Substitutions in a nanobody designed against CutA

The target is the divalent-cation tolerance protein CutA from Moorena sp. SIO4G3.

Target sequence: MKLYYVTLNTTEEASKISKALLEQKLAVCTNWFPITCAYSWEGKIVEEPETVLIIKTQSGYREEIEQVIAKHITYTNLIAEISPESVNSGFMEWLNKDVYPKA

Starting nanobody, numbered sequentially along the chain: QVQLQESGGGLVQPGGSLRLSCAASGSISLINWMGWYRQVPGKERELVATISNVGVEEFADSARGRFTISRGNAKNTVYLQMNNLKPEDTAVYYCWSIYGFKRVKETWGQGTQVTVSS

Modelled complex:
């Protein structure tokens, strides 16, 4: 399986992207939560809200997932692919039924 | 900062074709979307076609089926192939780009005139 750690500007973006991914069977489930982002902008440290979206899926869907995200945002964000070392078998059984493994 | 340089406009007969090119320079690694808008005098700029850094395309209804959009191999150039041109396609065509991490900046080319004369 793969996890995607995705940063977005708003919770509304996370909700819309999650719906699109689930409808297209690119993910079995998603989570999102608000965070504070700190970064440098025009020589100053800025703090502002962000939303993390966690996407749970199979290997081989990165390109399709990035294309769905690109339809919902115009800015550069983080899309980090994470490979868990191990996952409990009950969750893997659910994932395999809902999102078919890609070749 | 991103700068855009357009080329390929001109005069064409109805039913003809033109290919517009736009080259971006500067902070091009942060470009998310590039594309084309057009403006008829007295009206607001309207979307024609855009393409993302991952190949997602968007078209206005008036362009769908007649125009195609593509990116060059270096991803800092965008092309608009316009086929079966009509008099209503006459406008100034502007290259457009959005770039930036978290906060976006827009930039526009100076525009290239496309004239479809009967």

All structures and outcomes here are computed predictions, untested by experiment.

What happens when the nanobody's Trp33 goes to Tyr and Val54 to Gly?

Result: The mutant ranks worse than the starting design, our initial reference. Trp33 grazes the target's Ala70, Ile73 and Thr74, while Val54 in CDR2 rests against its helical Gln67. Both substitutions remove nonpolar surface, which may loosen the fit, but the new contacts cannot be modelled reliably.

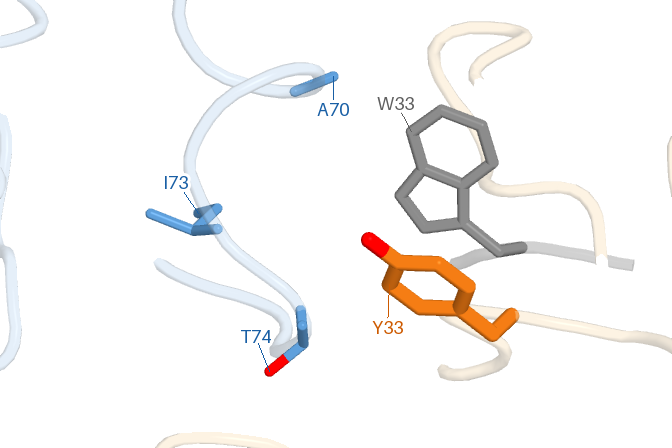
Trp33 to Tyr near target Ala70, Ile73 and Thr74, with the old side chain gray, the new one orange and target residues blue. The close-ups each come from a single predicted structure, whose polar contacts are dashed; a bond that most other predictions lack is treated as absent in the text.

How about Asn32 to Asp with Val54 to Ala?

Result: Predicted binding is reduced. Asn32 in CDR1 hydrogen bonds to the target backbone at Thr74 and Thr76. Aspartate has a similar shape but lacks the side-chain donor, a possible cost alongside the shortened Val54. The mutant's placement is uncertain.

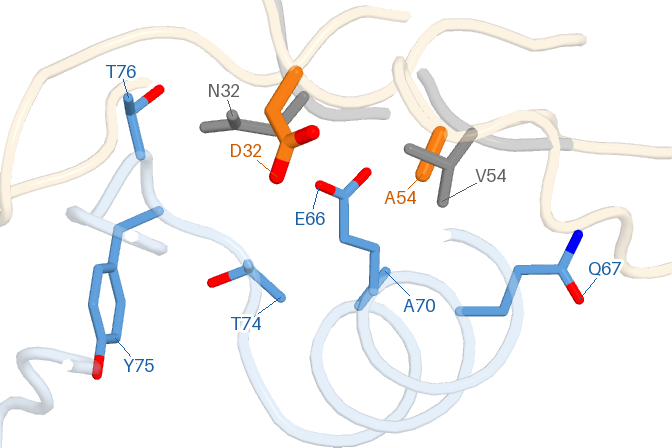
Asn32 to Asp and Val54 to Ala, with target Gln67, Thr74 and Thr76.

What do Val54 to Gln and Val56 to Leu do?

Result: The pair is computed to be unfavorable. Both valines lie against the target's Gln67, and Val56 also reaches its Lys71. Longer side chains might fit this helix less neatly, though no dependable pose shows how.

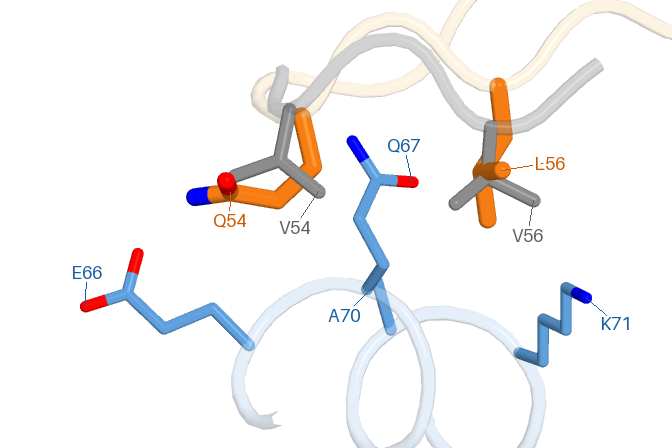
Val54 to Gln and Val56 to Leu beside target Gln67 and Lys71.

What follows from Trp33 to Phe and Lys102 to Leu?

Result: The mutant ranks far worse. In the reference, Lys102 in CDR3 forms a salt bridge with the target's Glu50 and hydrogen bonds to its Asn9. A leucine side chain can do neither, which plausibly explains the lack of a convincing complex, although Phe33 may contribute.

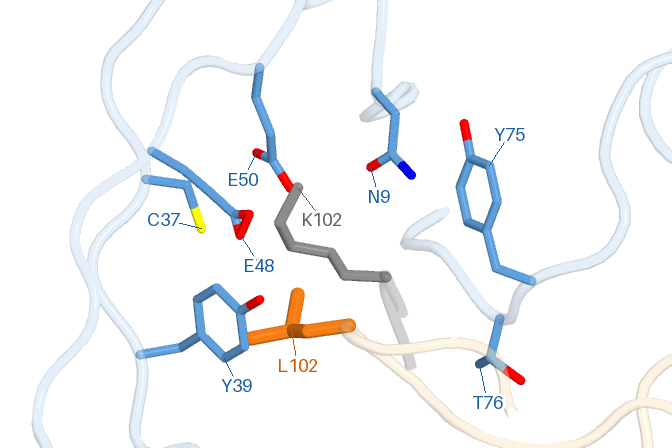
Lys102 to Leu, laid onto the reference pose, near target Asn9, Glu48 and Glu50.

How does Phe101 to Thr fare with Arg103 to Trp?

Result: Predicted binding is reduced. Phe101 sits against the target's Thr76 and Asn77, while Arg103 pairs with its Glu48, hydrogen bonds to Tyr39 and leans on Trp41. The mutant cannot be placed confidently, perhaps because it gives up a ring at 101 and a charge at 103.

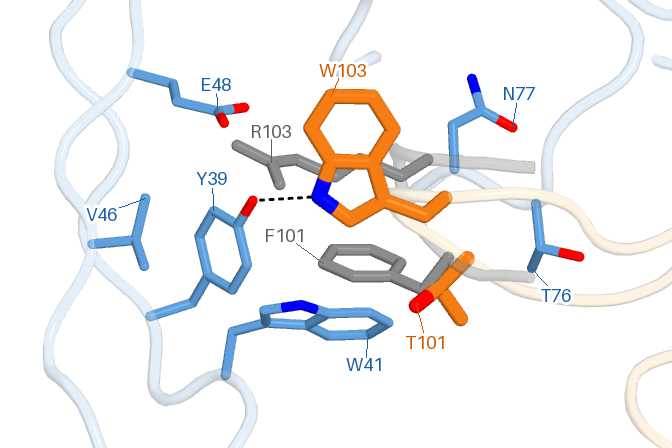
Phe101 to Thr and Arg103 to Trp, with target Trp41, Glu48 and Asn77.

What about Val54 to Ser and Lys105 to Tyr?

Result: This mutant ranks worse, so the starting design remains the reference. Val54 touches the target's Gln67, and Lys105 its Trp41. A small polar serine and a rigid tyrosine could each disturb that packing, but their contacts are unresolved.

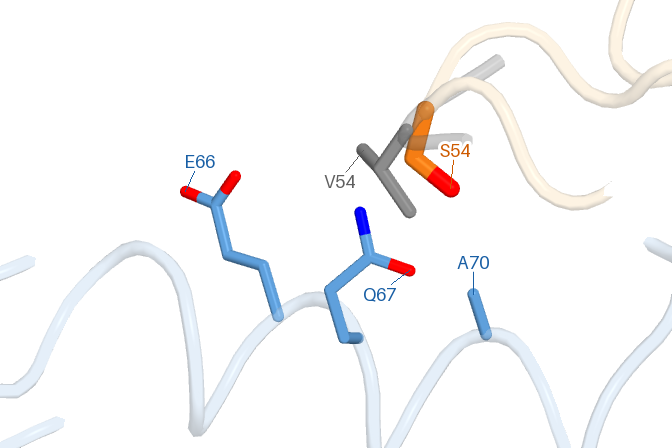
Val54 to Ser beside target Glu66, Gln67 and Ala70.

What happens with Asn32 to Ala and Lys102 to Arg?

Result: Predicted binding is improved, and both substitutions enter the reference. Arg102 keeps lysine's links to the target's Asn9, Glu50 and Thr76, adding a salt bridge to Glu48 and a hydrogen bond to the Pro49 backbone. Its broad, positive guanidinium group seems well suited to this acidic patch.

Ala32 gives up asparagine's hydrogen bonds and touches only the target's Tyr75. Elsewhere, the binder's Leu30 backbone now bonds to target Thr76, Val54 reaches target Glu66, and Lys105 pairs with target Glu42. Arginine is the tempting explanation, but neither substitution is tested alone.

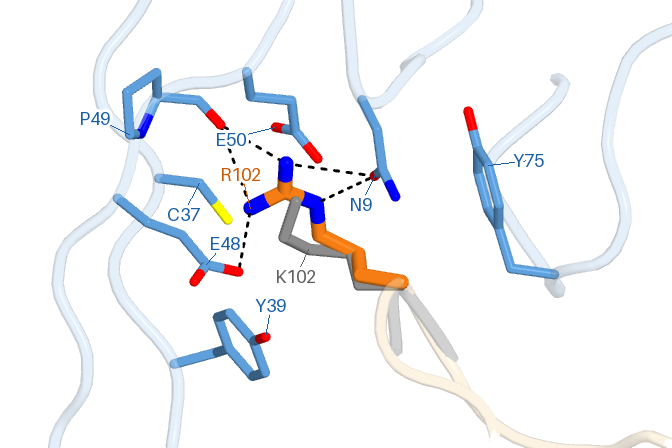
Lys102 to Arg among target Asn9, Glu48, Pro49 and Glu50.

How do Leu30 to Met and Val104 to Leu compare?

Result: They rank far worse than the new reference. Leu30 bonds to the target's Thr76 through its backbone, and Val104 nestles against target Tyr75. Both substitutions are conservative, and with no trustworthy pose, the contacts do not explain so large a loss.

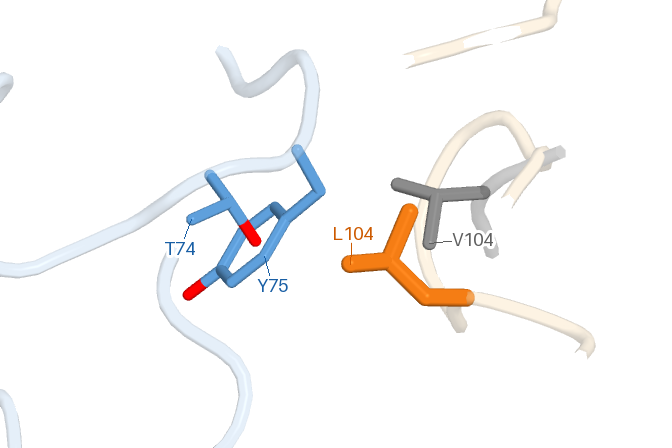
Val104 to Leu beside target Thr74 and Tyr75.

What comes of Leu30 to Trp with Gly100 to Phe?

Result: The combination is computed to be strongly unfavorable. Both original residues hydrogen bond to the target's Thr76 through their backbones, which requires a close approach. Large rings may obstruct it, though the mutant's geometry is unclear.

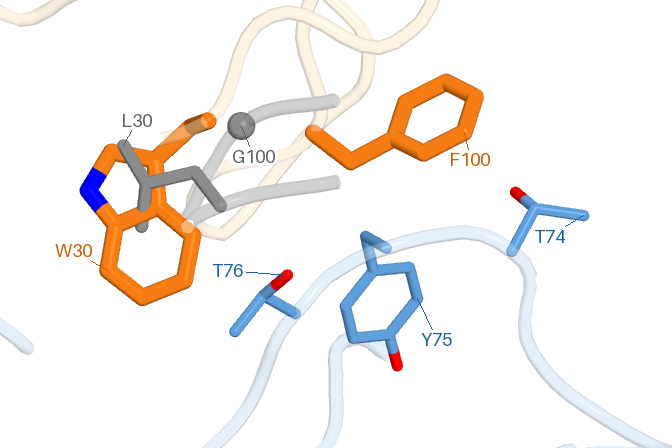
Leu30 to Trp and Gly100 to Phe around target Thr74, Tyr75 and Thr76.

What about Gly100 to Gln and Arg103 to Leu?

Result: Predicted binding is sharply reduced. Glutamine adds a side chain where Gly100 meets the target's Thr76 backbone, and leucine cannot reproduce Arg103's polar bonds to target Tyr39 and Glu48. Either could be why no clear binding mode emerges.

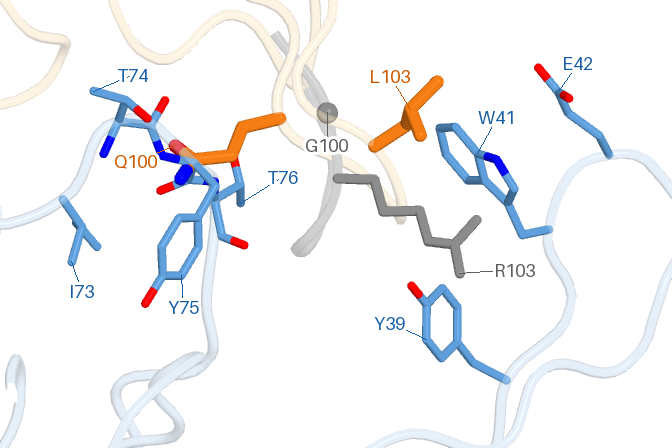
Gly100 to Gln and Arg103 to Leu, laid onto the reference pose, near target Tyr39, Trp41 and Thr76.

How does Val54 to Ile fare with Phe101 to Met?

Result: The mutant ranks far worse. In this reference, Val54 contacts the target's Glu66 and Gln67, and Phe101 its Tyr39 and Asn77. The replacements remain hydrophobic, so shape may matter here, but their placement is too uncertain to say more.

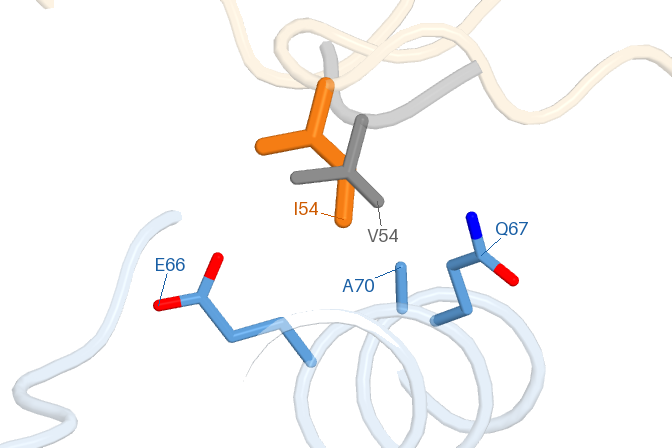
Val54 to Ile beside target Glu66, Gln67 and Ala70.

What do Arg103 to His and Val104 to Pro do?

Result: The pair is computed to be favorable and is carried forward. His103 hydrogen bonds to and rests against the target's Glu48, replacing arginine's salt bridge and dropping its contacts with Tyr39 and Trp41. Pro104 keeps valine's contact with target Tyr75. Phe101 also loses touch with target Asn77, and Arg102 with target Cys37 and Tyr39.

The contacts alone do not explain the gain. Proline restricts the backbone and may hold CDR3 in a useful shape, but its effect cannot be separated from histidine's.

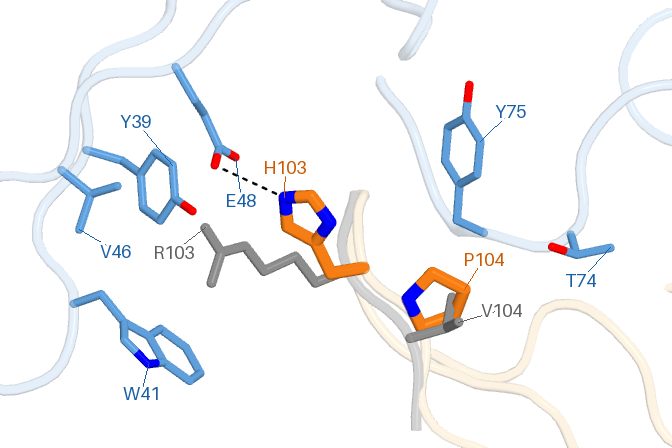
Arg103 to His and Val104 to Pro, with target Tyr39, Glu48 and Tyr75.

What follows from Leu30 to Arg and Ala32 to Ile?

Result: Predicted binding is greatly reduced. Leu30 and Ala32 meet the target loop at Thr76 and Tyr75, respectively. Added charge and branched bulk might disrupt CDR1 there, although no reliable complex is available to check.

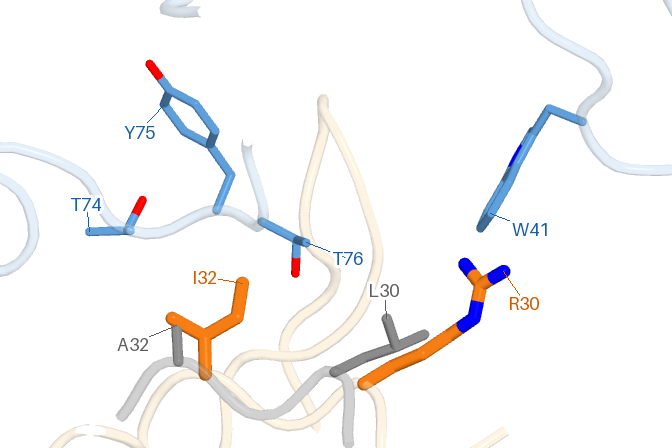
Leu30 to Arg and Ala32 to Ile near target Trp41, Tyr75 and Thr76.

How about Val54 to Leu with Val56 to Arg?

Result: This mutant ranks far worse. The valines sit along the target's Glu66, Gln67 and Lys71, with Val54's backbone now bonded to Gln67. Leucine could crowd the helix and arginine could repel Lys71, but the new arrangement is uncertain.

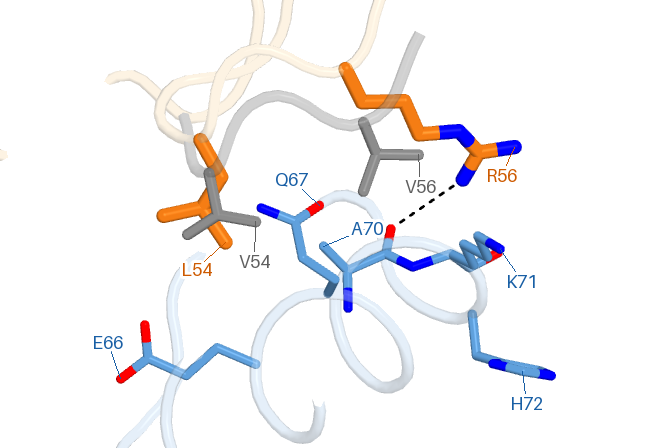
Val54 to Leu and Val56 to Arg along target Glu66, Gln67 and Lys71.

What happens with Ser52 to Arg and Gly100 to Asp?

Result: Together they are computed to be highly unfavorable. Ser52 only brushes the target's Ala70, while Gly100 bonds backbone to backbone with its Thr76. The mutant has no well-defined pose, possibly because larger, charged groups are hard to accommodate at these sites.

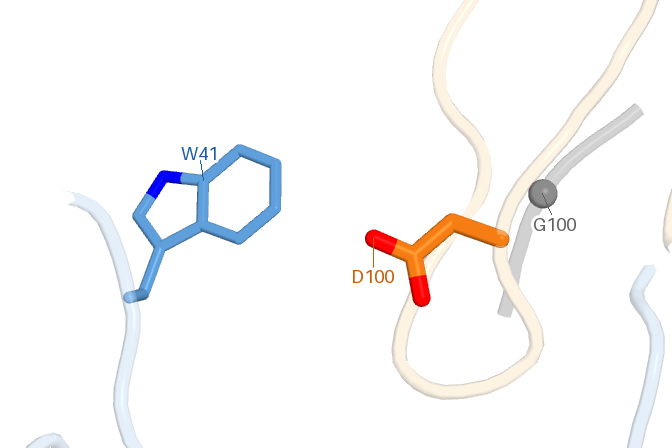
Gly100 to Asp, shown with target Trp41.

What comes of Asn53 to Tyr and Val56 to Asn?

Result: The mutant ranks better and becomes the reference. Asn53 has no persistent target contact, whereas Tyr53 hydrogen bonds to the target's Glu66 and lies against Glu66 and Ala70. Asn56 trades valine's packing for a hydrogen bond to the target's Gln67 backbone. Ala32 and Pro104 both gain contact with target Thr74, while Arg102 loses its packing against target Glu48 but keeps the salt bridge. Hydrogen-bonding side chains appear to suit this largely polar helix face, though the credit belongs to the pair.

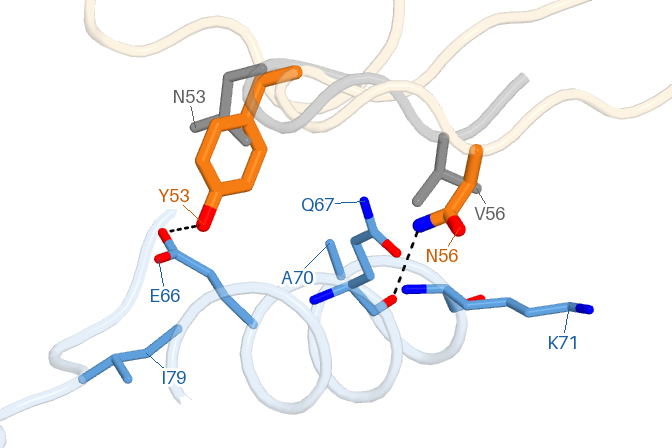
Asn53 to Tyr and Val56 to Asn beside target Glu66, Gln67 and Ala70.

This last mutant is the best design overall, carrying Ala32, Tyr53, Asn56, Arg102, His103 and Pro104. It ranks far better than the start, and its interface is predicted with moderate confidence.

Final sequence: QVQLQESGGGLVQPGGSLRLSCAASGSISLIAWMGWYRQVPGKERELVATISYVGNEEFADSARGRFTISRGNAKNTVYLQMNNLKPEDTAVYYCWSIYGFRHPKETWGQGTQVTVSS

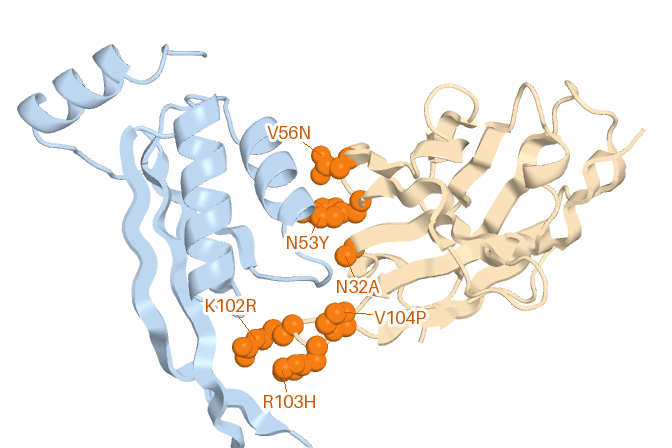
The final complex, with the target pale blue, the binder pale orange and side chains that differ from the start as orange spheres.

What does CutA want from a binder? The predictions favor a close fit around its Thr74, Tyr75 and Thr76 loop, with backbone hydrogen bonds from the binder's Leu30 and Gly100 and nonpolar packing from Ala32, Ile98, Phe101 and Pro104. At the target's acidic Glu48 and Glu50, they favor a positive side chain at binder position 102, with arginine reaching both, and a hydrogen-bonding partner such as histidine at 103. Along the target helix, they favor the binder's Trp33 and compact Val54, joined by Tyr53 and Asn56 for hydrogen bonds.

The predictions argue against giving Gly100 a side chain, putting hydrophobic residues at 102 or 103, or replacing Leu30, Trp33, Val54 or Phe101, even conservatively. Every mutant combines two substitutions, so these preferences are patterns across pairs, and the effect of each position alone remains an inference.